# Side-chain swaps in a minibinder against a Deinococcus DUF84 protein

The target was a DUF84 family protein from Deinococcus, or possibly one domain of it. Its site comprised a strand, neighbouring helices bearing hydrophobic and basic residues, and several loops.

Target sequence: MGLEGGVLLAGAEGRLFGIVAVAHARNGQVRVEVSRTADLRLPPAVTDRVRTGEELGVVMDELLGVTDIKRGVGSVGAVTGGLVTRADVWRQAVALAAAPLRDALPGGAGLYSG

Starting minibinder, 66 residues: MITFEEALELAEENDVDPQTIEVLLEYFDFDFVSVKIERDSENSVSVSFYDEDGELILEIILIGNL

Modelled complex:
């Protein structure tokens, strides 16, 4: 099992994911929360090229015949046919990372406090 | 408080997906007046939010190429 640029390699399988860190400063205190995105199983041909050290974005651009996939709907959007975009995946991960931070704000439920 | 159009311009200037920036702005309802967007590497982006006094309120780091 290995991690390369947000790709988890296990045997022949490659899974694409991201990491979110949210740091919130309030009243002289800083709180940091981290979340991992949902992952996506990459096409085997993509996984093989990433395993050899090629950049995921470059591989996807070549495979799909487009330029600069990293600025559009992303690898996620391309593979899912637009059903789930990269922004959708980041939004979920950010919301999960931010939950303890929002819980501590005025009006929050206070579920994470001791 | 920055506008949606200002955020999109910052994203474009820093080679960051504007839809992702839009999502971050929509989710966080903080009273900020400026944003800094910085691409730290091909796989990492930092988005920093500041109040009217120039104090950092929030920083979001996205790692990976989705």
């Amino acid at each position: 099992m290995g991690l390369e640029g947000g790709v988890l390699l296990a045997g022949a399988e490659g899974r694409l994911f991201g990491i979110v860190a949210v740091a919130h400063a309030r009243n002289g205190q800083v709180r940091v929360e981290v979340s991992r995105t949902a992952d996506l199983r990459l096409p085997p041909a993509v996984t093989d090229r990433v395993r050899t050290g090629e950049e995921l974005g470059v591989v996807m651009d070549e495979l799909l015949g487009v330029t600069d996939i990293k600025r559009g709907v992303g690898s996620v959007g391309a593979v899912t046919g637009g059903l789930v975009t990269r922004a959708d995946v980041w939004r979920q991960a950010v919301a999960l990372a931010a939950a303890p931070l929002r819980d501590a704000l005025p009006g929050g439920a206070g579920l994470y406090s001791g | 408080m920055i506008t949606f159009e200002e955020a999109l311009e910052l994203a474009e200037e820093n080679d960051v997906d504007p839809q992702t920036i839009e999502v971050l702005l929509e989710y966080f309802d903080f009273d900020f007046v400026s944003v800094k967007i910085e691409r730290d590497s091909e796989n990492s982006v930092s988005v920093s939010f500041y109040d009217e006094d120039g104090e950092l309120i929030l920083e979001i780091i996205l790692i990976g190429n989705l």

All structures and binding effects described here were computed, and none was measured experimentally. The binder's third strand paired with the target strand from Ile19 to Ala25, while its second helix lay along target residues Trp90 to Arg102. Each candidate was built on and compared with the working design, the best one so far.

## p.Glu59Pro

Proline replaced binder Glu59, whose backbone hydrogen-bonded to target Ala23. The candidate was predicted to bind far worse. Pro59 touched Ala23 and kept a backbone bond, while binder Phe30 lost target His24. Proline lacks an amide hydrogen and restricts the backbone, so it probably suited the paired strand poorly.

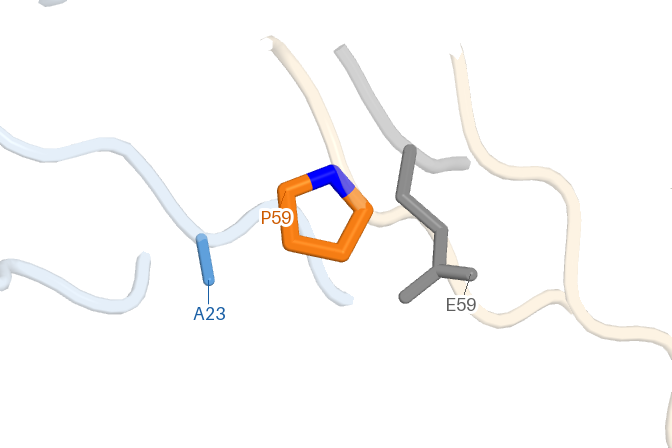
The p.Glu59Pro swap beside target Ala23, with the old side chain gray, the new one orange and target residues blue. These views use one predicted model apiece and draw its polar contacts as dashes; the text follows the consensus of the predictions, so the two can differ.

## p.Asp15Glu + p.Leu62Trp + p.Ile63Leu + p.Asn65Ile

Before these swaps, binder Asp15 formed a salt bridge with target Arg71, Leu62 met target Val20 and Trp90, Ile63 paired with target Ile19, and Asn65 made only glancing contacts. Predicted binding was essentially unchanged, and the swaps were not kept. Trp62 added target Val94 and Leu63 preserved the pairing, but Glu15 had no stable partner. Gains and losses may have cancelled.

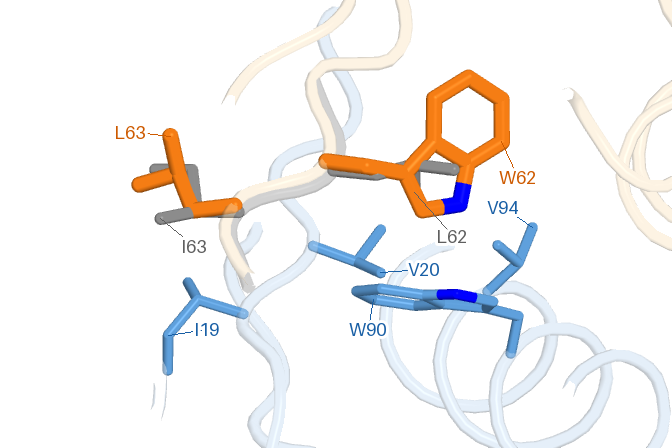
The p.Leu62Trp + p.Ile63Leu swaps with target Ile19, Val20, Trp90 and Val94.

## p.Gln19Tyr + p.Asn43Ser + p.Ile60Pro + p.Leu66Met

Of the binder residues replaced here, Gln19 and Asn43 were peripheral, Ile60 touched target Val22, and the terminal Leu66 filled a target pocket lined by Leu16, Phe17, Val76, Arg86, Val89 and Trp90. The result was a far poorer predicted binder, with no reliable placement on the target. Another proline in the strand was a plausible cause, although it was not isolated.

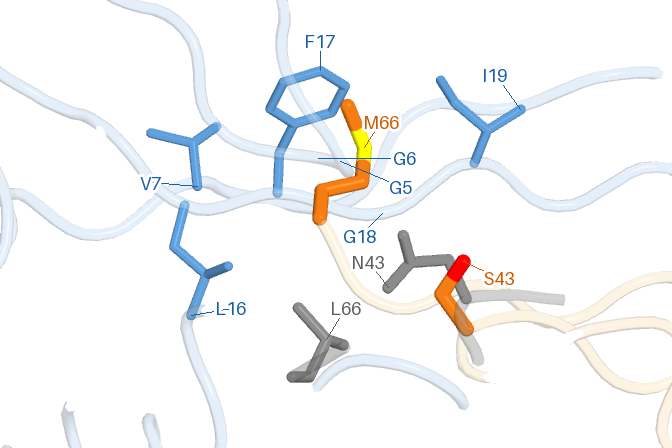
The p.Leu66Met + p.Asn43Ser swaps laid onto the earlier pose, near target Gly5, Leu16 and Phe17.

## p.Ile57Val

Binder Ile57, paired through its backbone with target Ala25, was shortened to valine. This swap was predicted to be helpful and entered the working design. The pairing persisted while contacts shifted elsewhere: binder Phe28 took over target His24 from Phe30, and binder Val23 reached target Ala95. The smaller side chain may have let the binder settle differently, but its own contacts did not explain the gain.

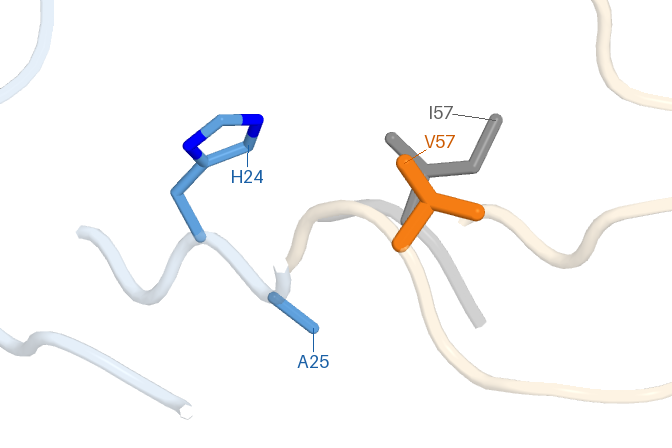
The p.Ile57Val swap beside target His24 and Ala25.

## p.Asp15Gln + p.Leu56Phe + p.Glu59Asp + p.Ile60Phe

This candidate altered binder Asp15, bridged to target Arg71, and Glu59, paired with target Ala23, along with Leu56 and Ile60, which grazed the target strand. By the model, it was less likely to bind. Phe56 gained target Ala25 and Val30, and Phe60 met target Val22, but Gln15 lost the bridge. That loss, or aspartate's low strand propensity at position 59, may have outweighed the added packing.

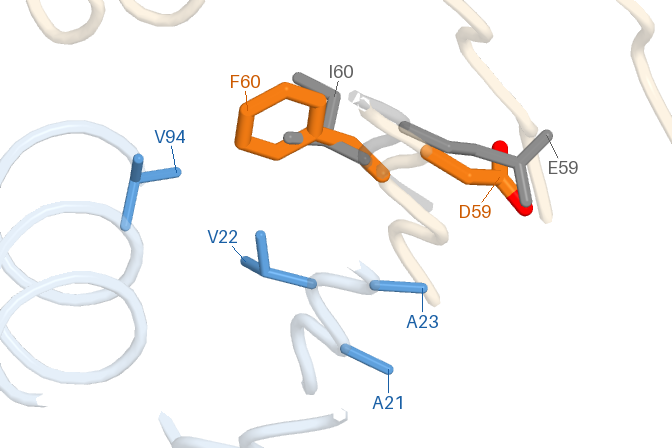
The p.Ile60Phe + p.Glu59Asp swaps with target Ala21, Val22, Ala23 and Val94.

## p.Tyr27Phe + p.Ile60Leu + p.Ile61Gln + p.Leu66Glu

In the working design, Tyr27 rested on target Ala98 and Arg102, Ile60 made little contact, Ile61 paired with target Ala21, and Leu66 occupied the pocket. Swapping all four was predicted to be harmful. Phe27 and Leu60 gained helix contacts and Gln61 stayed paired, but Glu66 left the pocket for target Leu56. The cost of burying a carboxylate probably contributed.

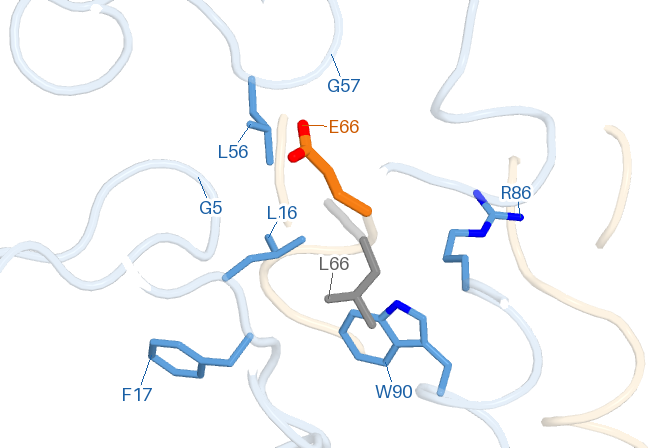
The p.Leu66Glu swap with target Leu16, Phe17, Leu56 and Trp90.

## p.Phe28Gln

Glutamine replaced binder Phe28, a helix residue nestled against target His24, Ala98, Leu101 and Leu105. The candidate was a poorer predicted binder. Gln28 only brushed target Leu101 and Arg102, suggesting that this largely nonpolar patch needed a broad hydrophobic partner.

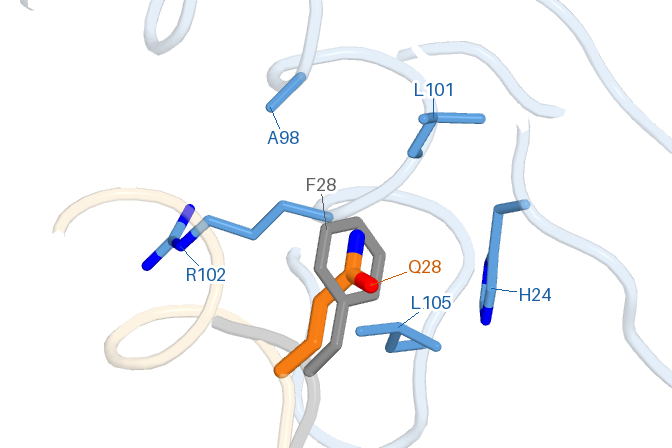
The p.Phe28Gln swap among target His24, Ala98, Leu101, Arg102 and Leu105.

## p.Leu66Asp

Binder Leu66, which filled the pocket and bonded to the backbone of target Ser75 and Val76, became aspartate. This candidate was predicted to bind worse. Asp66 hydrogen-bonded to those same residues but lost packing against target Phe17, Val89 and Trp90, among others. Polar bonds apparently could not replace hydrophobic burial.

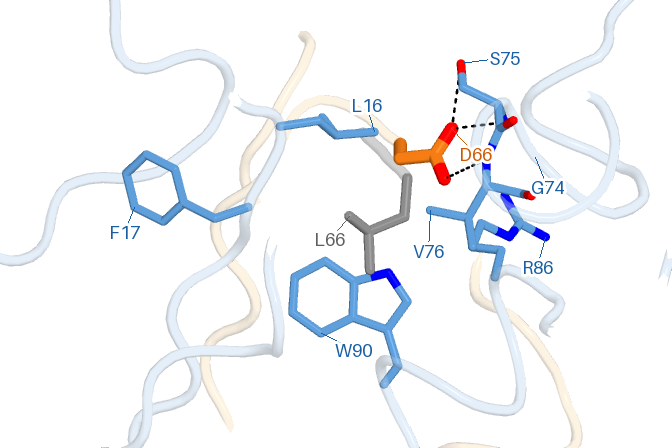
The p.Leu66Asp swap with target Leu16, Gly74, Ser75 and Val76.

## p.Asp17Asn + p.Gln19Leu + p.Gly64Arg + p.Leu66Lys

These swaps removed binder Asp17, bridged to target Arg86; Gln19, lying on target Arg91; Gly64, close to target Phe17 and Trp90; and the pocket leucine. The model found the candidate far less likely to bind and could not place it with confidence. Two long cationic side chains may have been ill suited to a hydrophobic pocket bordered by arginine.

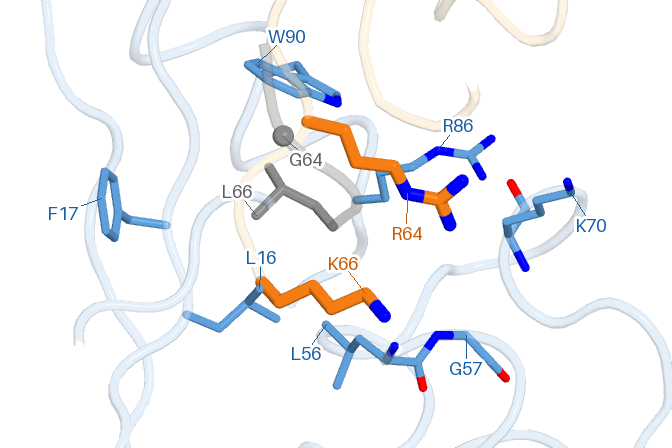
The p.Leu66Lys + p.Gly64Arg swaps laid onto the earlier pose, near target Phe17, Lys70, Arg86 and Trp90.

## p.Val57Phe

Binder Val57, the backbone partner of target Ala25, was enlarged to phenylalanine. The swap was predicted to be harmful. Pairing survived, but binder Val23 and Tyr27 lost target Ala95 and Ala98, respectively, as other contacts formed. With valine ahead of both isoleucine and phenylalanine, bulk here seemed to disturb the binder's seating.

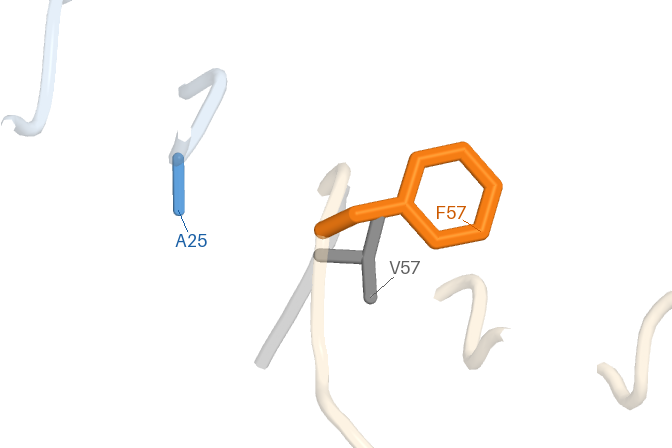
The p.Val57Phe swap beside target Ala25.

## p.Leu66Gln

Uncharged, polar glutamine took the place of binder Leu66 in the pocket. A poorer predicted binder resulted. Gln66 kept the backbone bonds and added a hydrogen bond to target Phe17, yet no longer packed against target Leu16, Phe17 or Val76. Polarity therefore appeared costly even without charge.

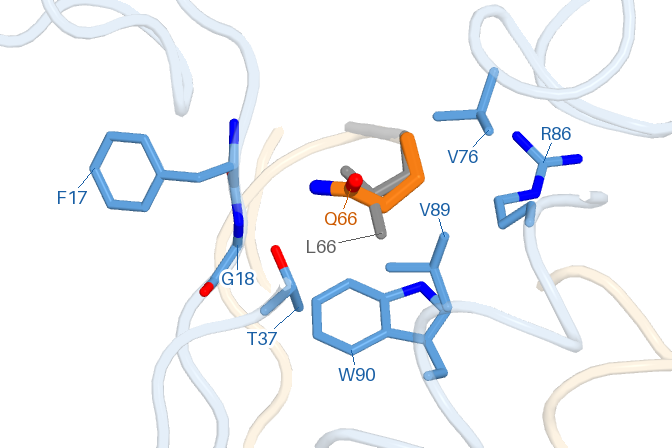
The p.Leu66Gln swap with target Phe17, Val76, Val89 and Trp90.

## p.Gln19Glu

Binder Gln19, on the helix and against target Arg91, became glutamate. The candidate was predicted to bind worse. Glu19 formed no bridge to that arginine and merely skimmed target Ala87, while binder Asp17 lost its bridge to target Arg86. Repulsion between the nearby carboxylates may have unsettled this end of the helix.

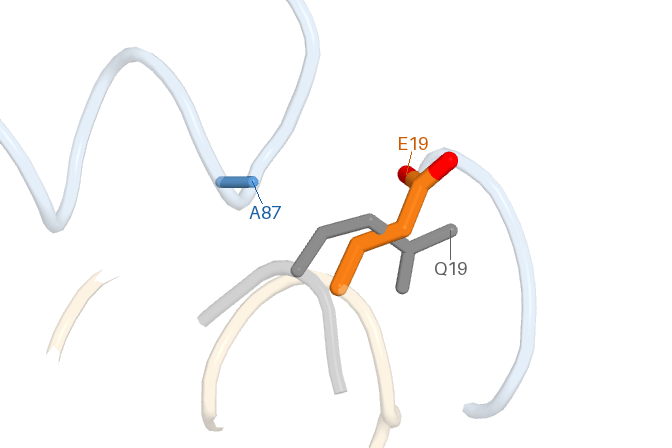
The p.Gln19Glu swap near target Ala87, with the old binder laid onto the new pose.

## p.Asp17Pro + p.Thr20Val + p.Tyr27Glu + p.Ile63Lys

Before these swaps, binder Asp17 engaged target Arg86 and Ala87, Thr20 touched target Val94, Tyr27 met target Ala98 and Arg102, and Ile63 paired with target Ile19. The candidate was a better predicted binder and became the working design.

Pro17 lay against target Arg86, Ala87 and Trp90, and binder Val20 covered target Trp90 and Val94. Glu27 formed a salt bridge with target Arg102, Lys63 kept the strand pairing, and binder Asp15 gained a backbone hydrogen bond to target Arg86. Nonpolar cover for the tryptophan and a new charge pair plausibly helped, though no single swap could be credited.

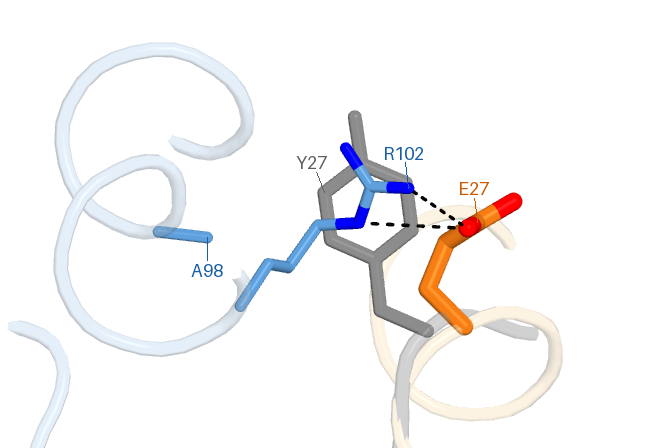
The p.Tyr27Glu swap with target Ala98 and Arg102.

## p.Val23Ile + p.Leu24Ile + p.Ile60Trp + p.Gly64Phe

Among the binder residues changed next, Val23 touched target Arg91 and Val94, Leu24 touched target Val22 and Val94, and Ile60 and Gly64 made slight contact. The candidate was predicted to bind far worse, and no dependable complex emerged. Large aromatic rings may have overcrowded the interface, or the loop may have needed glycine's flexibility.

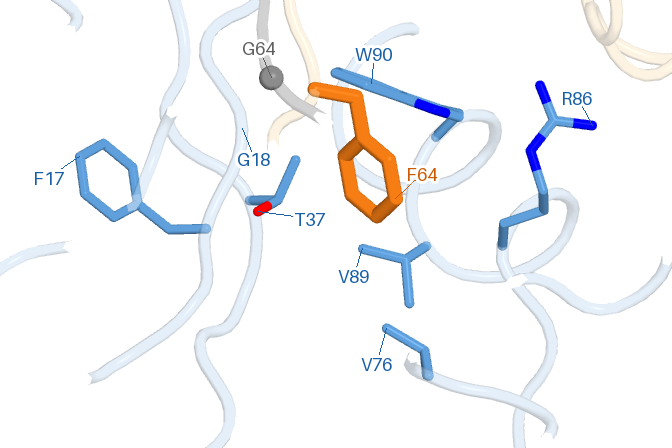
The p.Gly64Phe swap laid onto the earlier pose, near target Phe17, Gly18 and Trp90.

## p.Asp15Phe + p.Glu27Asp + p.Phe28Arg + p.Gly64Ala

This candidate changed binder Asp15 and Glu27, bridged to target Arg71 and Arg102, together with Phe28 on its nonpolar patch and Gly64 near the pocket. It was less likely to bind, by the model. Both bridges disappeared, Arg28 sat close to target Arg102, and Ala64 touched target Gly5. Aspartate was perhaps too short at position 27, and arginine probably exchanged packing for repulsion.

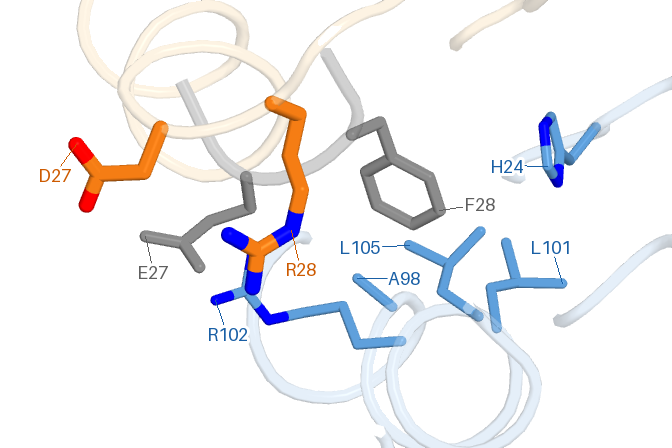
The p.Phe28Arg + p.Glu27Asp swaps with target His24, Leu101, Arg102 and Leu105.

## p.Glu42Lys + p.Leu58Ala + p.Ile61Val + p.Leu66Ala

Binder Glu42 lay near target Glu55 and bridged to target Lys70, Leu58 touched target His24, Ile61 paired with target Ala21, and Leu66 held the pocket. Their joint replacement was predicted to be harmful. Lys42 bridged to Glu55 and Val61 stayed paired, but Ala58 scarcely reached His24 and Ala66 retained only target Val89 and Trp90. Lost hydrophobic bulk likely outweighed the new charge pair.

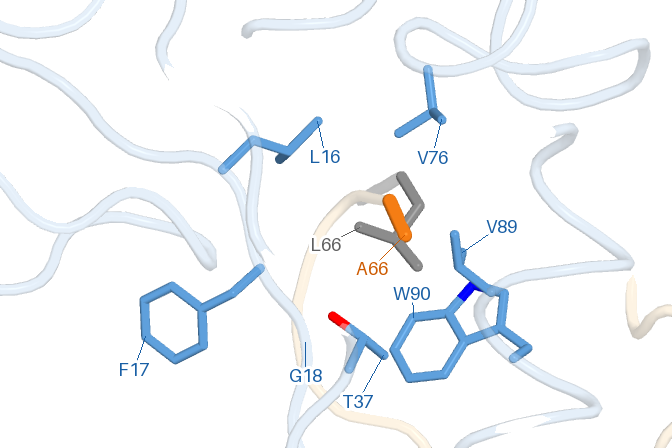
The p.Leu66Ala swap with target Leu16, Phe17, Val76, Val89 and Trp90.

## p.Asn43Thr + p.Glu59Trp + p.Leu62Phe + p.Leu66His

These swaps affected the binder's peripheral Asn43, Glu59 opposite target Ala23, Leu62 on target Val20 and Trp90, and Leu66 in the pocket. The candidate was a far poorer predicted binder. All four new residues contacted the target and His66 remained in the pocket, although binder Glu42 lost its bridge. The contacts did not explain so large a decline, but burial of a polar imidazole may have contributed.

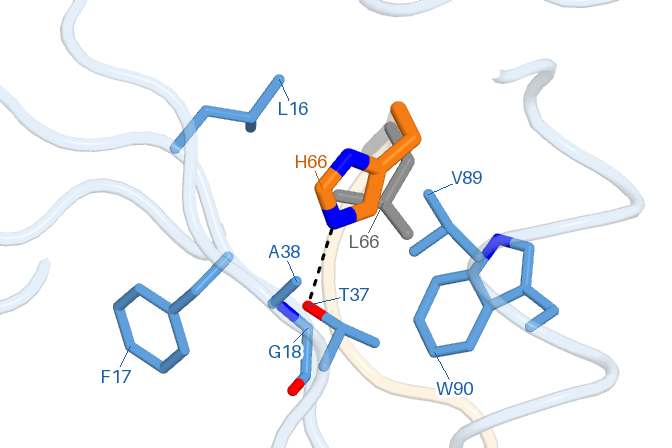
The p.Leu66His swap with target Leu16, Phe17, Thr37 and Val89.

## p.Asp15Thr

Threonine replaced binder Asp15, the loop residue bridged to target Arg71. The candidate was predicted to bind worse. Thr15 still touched Arg71 and kept the backbone bond to target Arg86, but the salt bridge vanished, and binder Leu24 lost target Val22. The charge pair probably mattered, in which case accompanying swaps may have masked its earlier loss with Glu15.

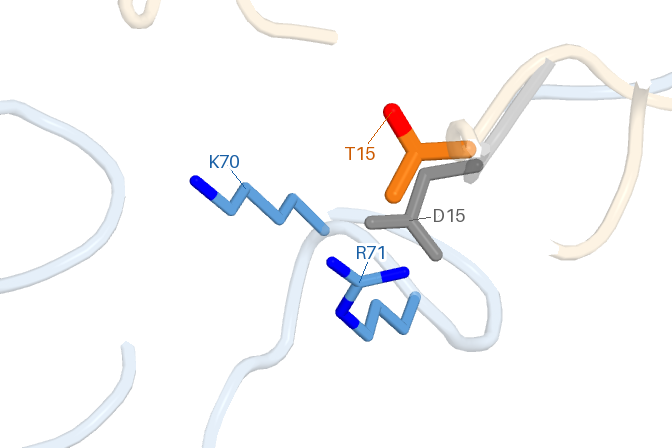
The p.Asp15Thr swap beside target Lys70 and Arg71.

## The final design and what the target favored

The best design carried p.Asp17Pro + p.Thr20Val + p.Tyr27Glu + p.Ile57Val + p.Ile63Lys. It was predicted to bind far better than the start, with a confidently modelled interface.

Final sequence: MITFEEALELAEENDVPPQVIEVLLEEFDFDFVSVKIERDSENSVSVSFYDEDGELVLEIILKGNL

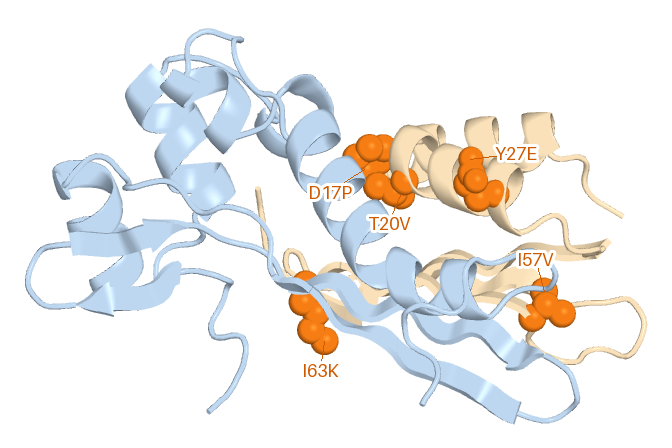
The final complex, with the target pale blue, the binder pale orange and side chains differing from the start as orange spheres.

The predictions favored a binder strand paired through positions 57, 59, 61 and 63 with target Ala25, Ala23, Ala21 and Ile19. Compact valine suited position 57, while binder Leu58 and Leu62 supplied side-chain packing. Single swaps supported two hydrophobic anchors, Leu66 in the pocket and Phe28 on the patch around target Leu101, as well as Asp15 opposite target Arg71 and neutral Gln19 against target Arg91. Binder Pro17 and Val20 over target Trp90, and Glu27 opposite target Arg102, were favored only as a group with Lys63.

The predictions disfavored polar or charged replacements for the anchors, proline in the paired strand, an aromatic ring at position 57 and glutamate at position 19. Less certainly, because other swaps came with them, they also disfavored large side chains in place of binder Gly64.